# Reshaping a nanobody against a bacterial SCP2 domain

The starting design is a 120-residue nanobody that rests all three CDR loops against a bacterial SCP2 domain-containing protein. The structures here are computed, not measured, so read every outcome and binding effect as a prediction.

Target sequence: MADTNTYFSTNLPQRFASDASFQSAVQNVYQFEIEGAGTWHIVPGEGVQEGAHSDPECVVSADKETFDAILDDSSLVMMKFMEGKIAASNMGLAMGLTNFLD

Starting nanobody: EVQLVESGGGLVQAGGSLRLSCAASGFTVSRADTYWYRQAPGKEREWVAAIDINDLLLYADSVKGRFTISRDNSKNTVYLQMNSLKPEDTAVYYCNVQGLSSTGRLAKYWGQGTQVTVSS

This is the structural model for those sequences.
Amino acid sequence: MADTNTYFSTNLPQRFASDASFQSAVQNVYQFEIEGAGTWHIVPGEGVQEGAHSDPECVVSADKETFDAILDDSSLVMMKFMEGKIAASNMGLAMGLTNFLD
Amino acid sequence: EVQLVESGGGLVQAGGSLRLSCAASGFTVSRADTYWYRQAPGKEREWVAAIDINDLLLYADSVKGRFTISRDNSKNTVYLQMNSLKPEDTAVYYCNVQGLSSTGRLAKYWGQGTQVTVSS
Repeated sequence: MADTNTYFSTNLPQRFASDASFQSAVQNVYQFEIEGAGTWHIVPGEGVQEGAHSDPECVVSADKETFDAILDDSSLVMMKFMEGKIAASNMGLAMGLTNFLD
Repeated sequence: EVQLVESGGGLVQAGGSLRLSCAASGFTVSRADTYWYRQAPGKEREWVAAIDINDLLLYADSVKGRFTISRDNSKNTVYLQMNSLKPEDTAVYYCNVQGLSSTGRLAKYWGQGTQVTVSS
């Protein structure tokens, strides 16, 4: 079963380290604020860091249950957005969220 | 203090029109994405329309061609023009704003809602 903390601590950093096409696809600073889990940010060329960034371009928020669910099944992302369970500061950039989900 | 105040709801005959307003104070609508949601009694809340900070417009399939979202930055207000109204459009309509706070965190705000009732 997917877990938000493991995803940001392990899976995503490993993907940044091993997948050059994924590294190239990440072109903006994203911040994830997950209630019940934590806050992380992603910087192009640098990877995943714990905590808030000083100048994020897109902040995405959800509770842990919702984020765990979309890690298990990324097809749920749009439905969770439409239900208001995922929120974003920049909808245009948030459309790239699936790049972070397998 | 951030406030969102919806207005413009009311009772209208099927086929009629209403314009809803979402007036913001304490927050700048041009720096945030604005969403309209609606909720009918006994149903789940559903997304209706959105306008992002770059004026990308999105609509639910059920309202495409009938509803138009717009923003007037000089009045710090977002509108929903609703034409060709149907009884199925009867609901409380909510304005929701999502953007960045001054500290780089996600900020979300909801209005109290405005009732729209469409009679046949």

Numbering runs sequentially along each chain, with no antibody scheme. The nanobody's Y35, A50, D52 and L58 surround the target's helical M91, while D33 hydrogen-bonds to that methionine's backbone. Framework W47 leans on target M82.

CDR3 covers the target's strands and a neighboring loop. The backbones of its G104 and L106 hydrogen-bond to target Q31 and E33 respectively, and its R105 forms a salt bridge with E33.

Each round changes the parent, meaning the best design so far.

## Round 1: G99N

Problem: What happens when CDR3's G99 becomes asparagine?

Solution: G99N underperforms in silico. The glycine only grazes target S89, and the variant cannot be placed reliably. Glycine's flexibility may help shape this parent's loop.

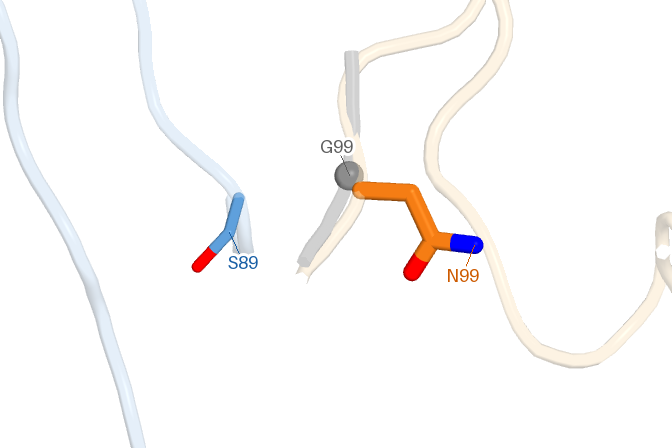
G99N beside target S89, with the old side chain gray, the new one orange and target residues blue. These views use one predicted model apiece and draw its polar contacts as dashes; a bond that most other predictions lack is treated as absent in the text.

## Round 2: G99Y

Problem: How does tyrosine fare at the same position?

Solution: G99Y is inferior by the score. Despite its size, tyrosine still only brushes target S89. Nanobody K108 gains a hydrogen bond to target S61, but L100 loses its packing against target V59 and S89, possibly a poor trade.

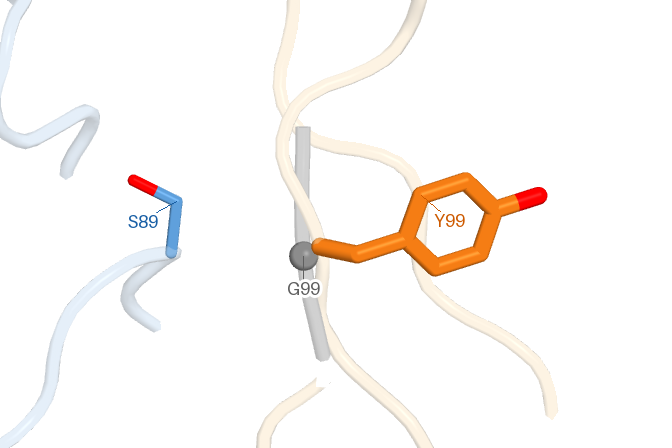
G99Y beside target S89.

## Round 3: L106F

Problem: What does phenylalanine do in place of CDR3's L106?

Solution: L106F is far inferior by the score. Besides its backbone bond, leucine nestles among target V59, S61, A87, A88 and S89. The variant finds no dependable pose, suggesting that a rigid ring is too bulky for this niche.

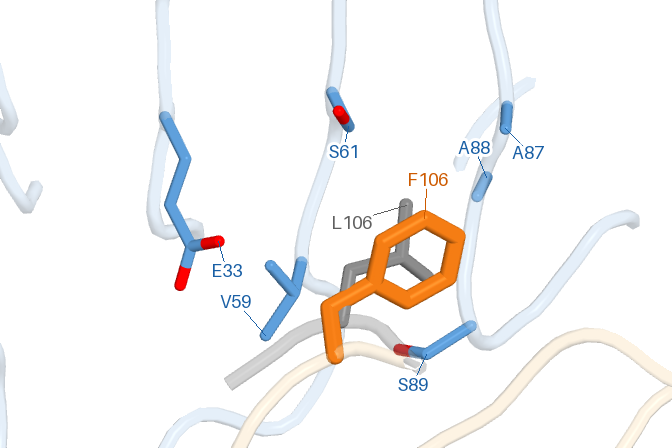
L106F among target E33, V59, S61, A87, A88 and S89.

## Round 4: Y35L

Problem: What follows from swapping CDR1's Y35 for leucine?

Solution: Y35L outperforms the start in silico and becomes the parent. Tyrosine lies against target M91, whereas leucine reaches both F81 and M91, natural partners for a nonpolar side chain.

Nearby, nanobody D33 and D52 gain hydrogen bonds to the backbones of target N90 and G92 respectively, and I53 settles against N90. The smaller residue may let these loops seat more closely.

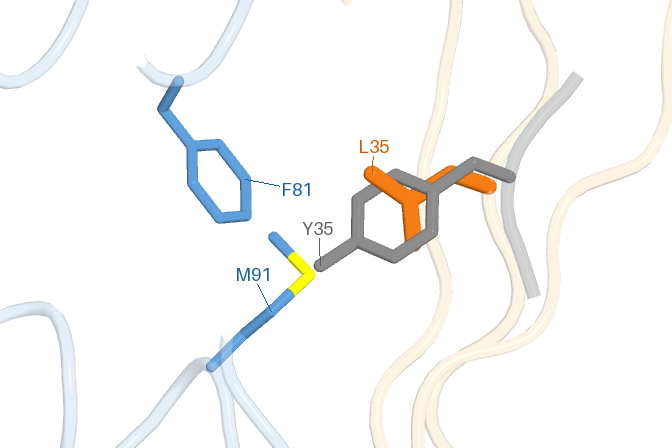
Y35L with target F81 and M91.

## Round 5: L58G/Q98N

Problem: What if framework L58 becomes glycine and CDR3's Q98 becomes asparagine?

Solution: L58G/Q98N underperforms heavily in silico. In the parent, L58 covers target M91, while Q98 touches target A87 and hydrogen-bonds to the A88 backbone. The variant's placement is uncertain. Uncovering M91 is a plausible cost, but the pairing leaves the cause open.

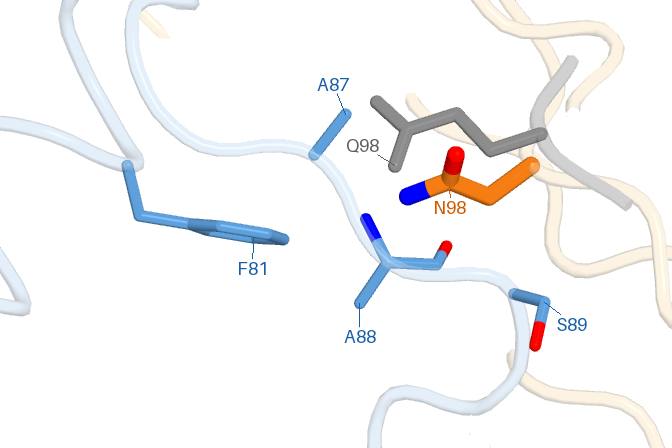
Q98N overlaid on the parent's pose, near target F81, A87, A88 and S89.

## Round 6: L35W/L58V

Problem: How do tryptophan at 35 and valine at 58 compare with the two leucines?

Solution: By the score, L35W/L58V is greatly inferior. Both leucines contact target M91, and L35 also meets F81. No convincing complex emerges for the variant. Tryptophan may crowd the patch, valine may fall short of it, or both.

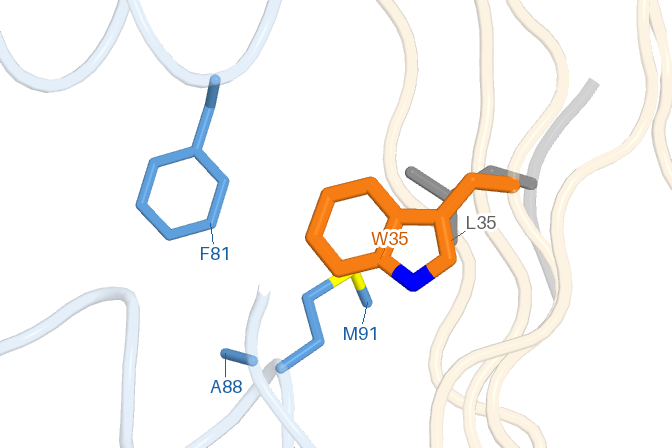
L35W near target F81, A88 and M91.

## Round 7: Q98E/G104T

Problem: What comes of glutamate at 98 and threonine at 104, both in CDR3?

Solution: Q98E/G104T underperforms by a wide margin in silico. The parent's Q98 bonds to the backbone of target A88, and G104 to target Q31. The variant adds a charge and a branched side chain, and without a reliable pose neither can be singled out.

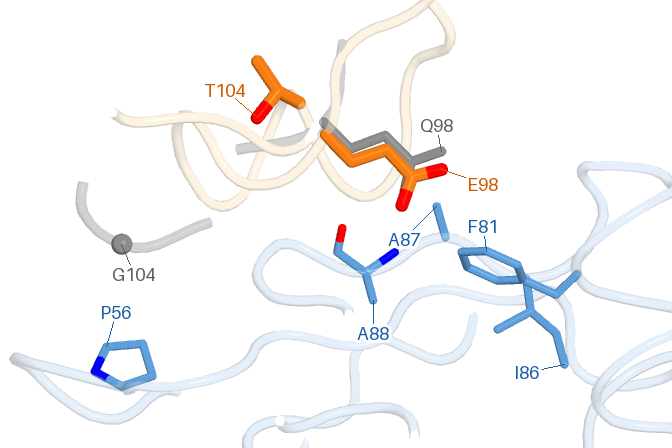
Q98E/G104T laid onto the parent's pose, with target P56, F81, I86, A87 and A88.

## Round 8: G104D

Problem: What does aspartate alone do at 104?

Solution: G104D is far inferior by the score. Glycine bonds to target Q31 through its backbone, and the variant has no settled placement. A side chain may lack room here or disfavor the backbone shape that glycine allows.

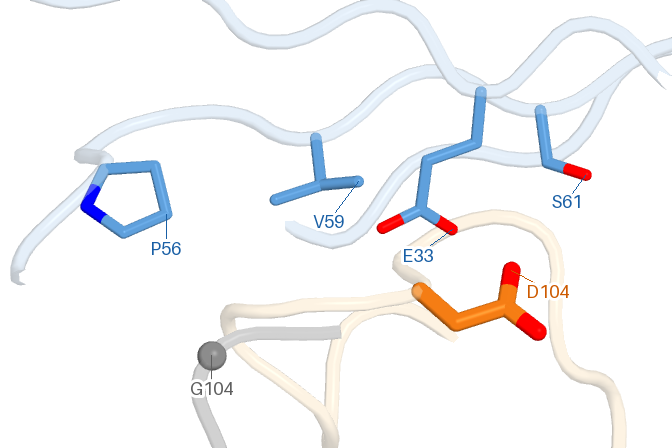
G104D overlaid on the parent's pose, near target E33, P56, V59 and S61.

## Round 9: L100I

Problem: Does it matter if CDR3's L100 becomes its isomer, isoleucine?

Solution: L100I is superior by the score and joins Y35L in the parent. Both residues rest on target V59 and S89, so the contacts do not explain the gain. Branching nearer the backbone may subtly improve the fit.

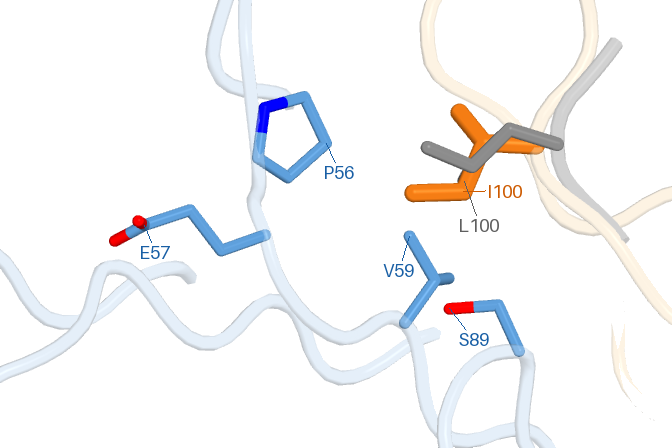
L100I with target P56, E57, V59 and S89.

## Round 10: G104T

Problem: How does threonine at 104 fare on its own?

Solution: In silico, G104T underperforms severely. The parent's backbone bond to target Q31 gives way to a complex that cannot be modelled with confidence. Since neutral threonine and charged aspartate both fare badly, the likely issue is losing glycine itself.

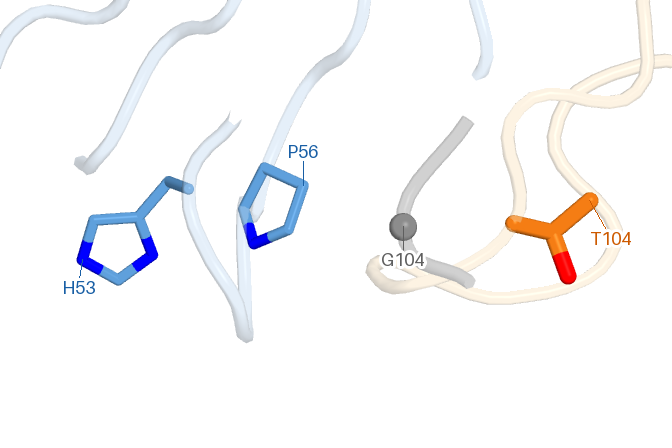
G104T laid onto the parent's pose, near target H53 and P56.

## Round 11: L35D/A50L

Problem: What happens with aspartate at CDR1's 35 and leucine at CDR2's 50?

Solution: L35D/A50L outperforms the parent in silico, and both changes carry forward. Position 35 goes from packing against target F81 to skimming it, while L50 reaches F81 and M91, where alanine meets only M91. Leucine may be taking over the hydrophobic job, though neither change is tested alone.

Elsewhere, nanobody L56 gains target M91 and R105 gains target A52. Nanobody D33 and D52 stop packing against M91, as does Q98 against target A87.

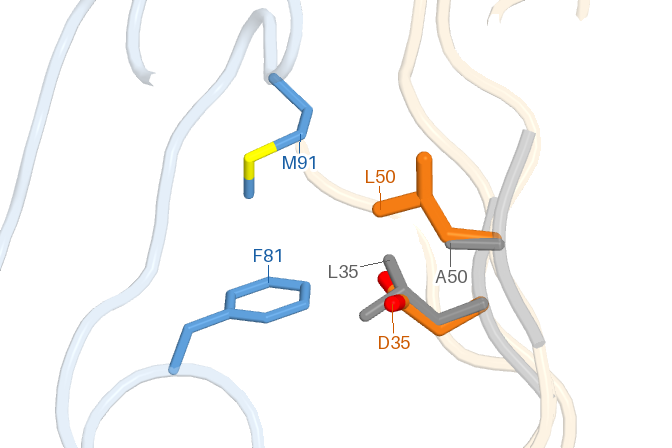
L35D/A50L with target F81 and M91.

## Round 12: D35Y/G99Y

Problem: What do tyrosines at both 35 and 99 bring?

Solution: D35Y/G99Y is about level by the score, so the parent stays. Like the residues they replace, both make only glancing contact: Y35 with target F81, A88 and M91, and Y99 with S89.

Nanobody Q98 regains its bond to the target A88 backbone and I100 reaches target E57, while R105 leaves target A52. The cost of G99Y seems to depend on its surroundings.

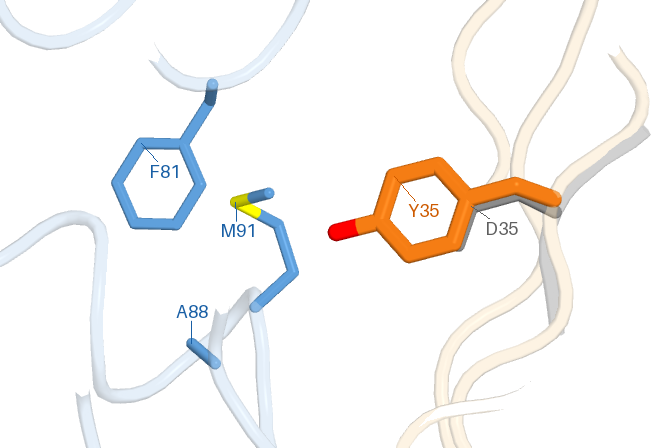
D35Y near target F81, A88 and M91.

## Round 13: D33L

Problem: What if CDR1's D33 becomes a nonpolar leucine?

Solution: D33L roughly ties in silico and is not kept. Aspartate touches target N90 and hydrogen-bonds to the M91 backbone, whereas leucine lies against F81 and M91. Nanobody D52 picks up packing and a bond to M91's backbone, perhaps compensating, and W47 reaches target M78.

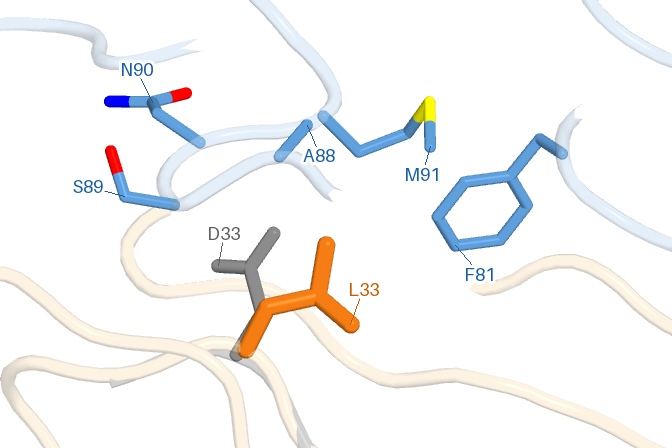
D33L among target F81, A88, S89, N90 and M91.

## Round 14: D52I/G99H

Problem: How does isoleucine at CDR2's 52 combine with histidine at 99?

Solution: The score puts D52I/G99H far below the parent. D52 hydrogen-bonds to the backbone of target G92, which isoleucine's side chain cannot do, while G99 hardly meets target S89. The variant lacks a trustworthy pose, and either change could be responsible.

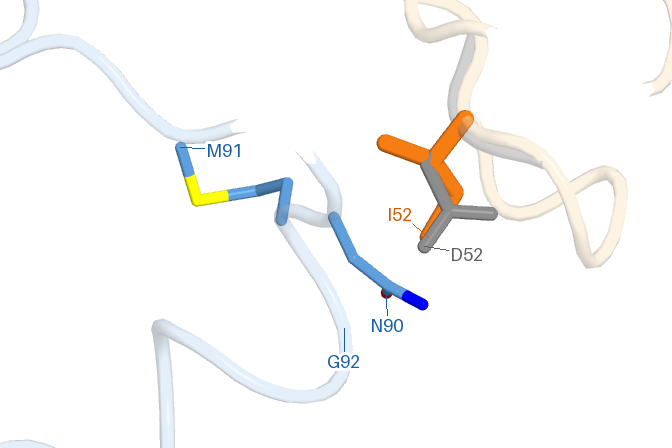
D52I overlaid on the parent's pose, by target N90, M91 and G92.

## Round 15: D52T/I53L

Problem: What about threonine at 52 with leucine at neighboring 53?

Solution: D52T/I53L underperforms in silico. L53 keeps isoleucine's contact with target N90, but T52 merely brushes M91 and G92, losing the hydrogen bond. Nanobody L56 also leaves M91. These losses may outweigh new packing by I100 on target E57 and by L106 on target S61.

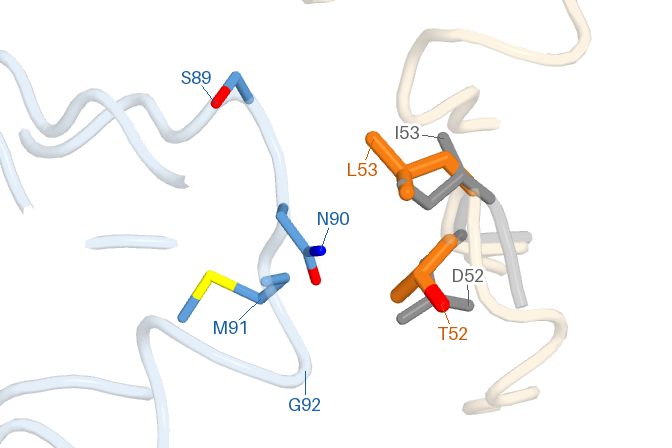
D52T/I53L with target S89, N90, M91 and G92.

## Round 16: L50E/D52N

Problem: What results from glutamate at 50 and asparagine at 52?

Solution: L50E/D52N is greatly inferior by the score. The parent's L50 covers target F81 and M91 and its D52 bonds to G92, but the variant has no clear docking position. Burying a charge against nonpolar side chains is probably costly, although D52N may contribute.

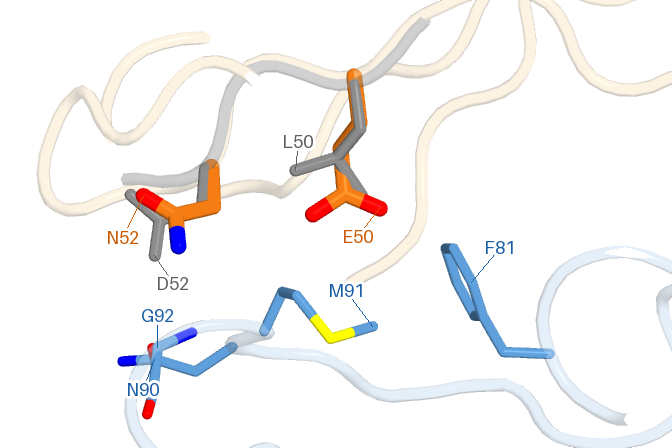
L50E/D52N laid onto the parent's pose, with target F81, N90, M91 and G92.

## Round 17: R105H

Problem: How does histidine compare with CDR3's R105?

Solution: R105H performs about the same in silico, and arginine stays. In this parent, arginine lies along target E33 and A52 and hydrogen-bonds to T39. Histidine both packs against and hydrogen-bonds to E33, apparently an even exchange.

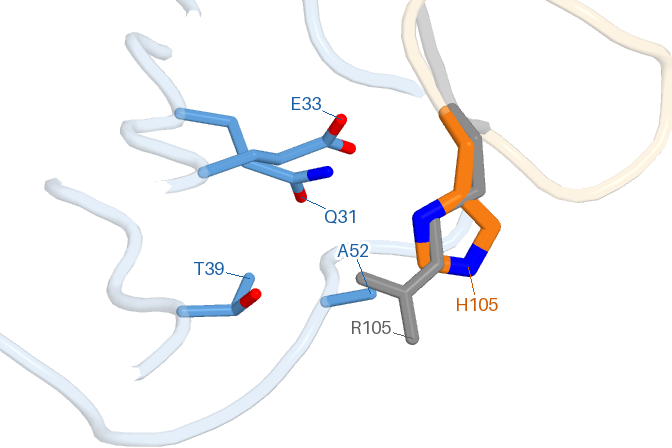
R105H near target Q31, E33, T39 and A52.

## Round 18: D35L/Q98N

Problem: What happens when 35 returns to leucine and 98 shortens to asparagine?

Solution: D35L/Q98N is superior by the score and is kept. D35 grazes target F81, while L35 has no steady target contact. N98 skims target A88 and S89 as glutamine does, plus A87. Such faint contacts do not explain the gain or assign it to either change.

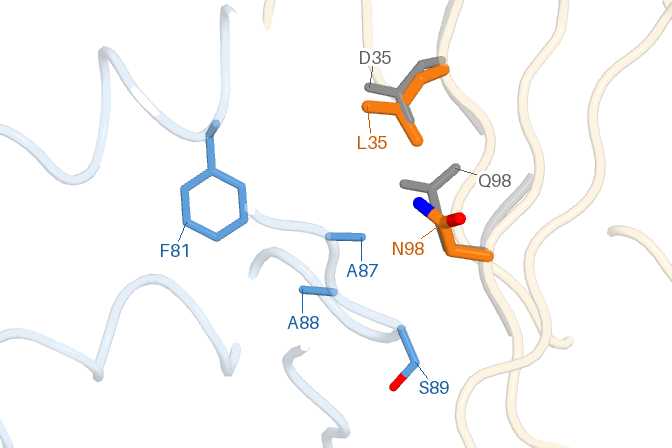
D35L/Q98N near target F81, A87, A88 and S89.

## The resulting design: Y35L/A50L/Q98N/L100I

The best design overall is Y35L/A50L/Q98N/L100I. It far outperforms the start in silico, and its interface is predicted with confidence.

Final sequence: EVQLVESGGGLVQAGGSLRLSCAASGFTVSRADTLWYRQAPGKEREWVALIDINDLLLYADSVKGRFTISRDNSKNTVYLQMNSLKPEDTAVYYCNVNGISSTGRLAKYWGQGTQVTVSS

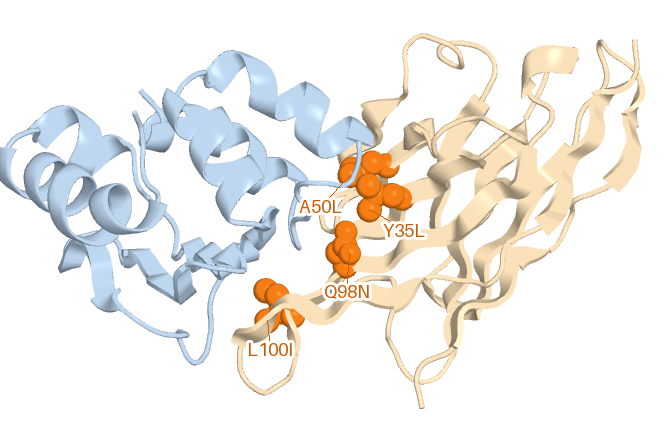
The final complex, with the target pale blue, the nanobody pale orange and side chains that differ from the start as orange spheres.

## What this target wants

Around target M91, the predictions favor medium-sized nonpolar side chains, supplied by nanobody L50 and L56, with W47 on target M82. At the rim, nanobody D33 and D52 hydrogen-bond to the target backbone from N90 to G92, and I53 rests on N90. Position 33 also accepts leucine, whereas every paired change replacing D52 falls behind. Leucine suits position 35, even without steady contact in the final model.

Along the strands, the predictions favor glycine at 104 and leucine at 106, with their backbone bonds to target Q31 and E33, and isoleucine at 100 against target P56, V59 and S89. Either arginine or histidine serves at 105.

The models argue against a side chain at 104 or a ring at 106, and show no benefit from replacing G99. Less certainly, because these changes come in pairs, they disfavor glutamate at 50 or 98, tryptophan at 35 and a smaller residue at 58.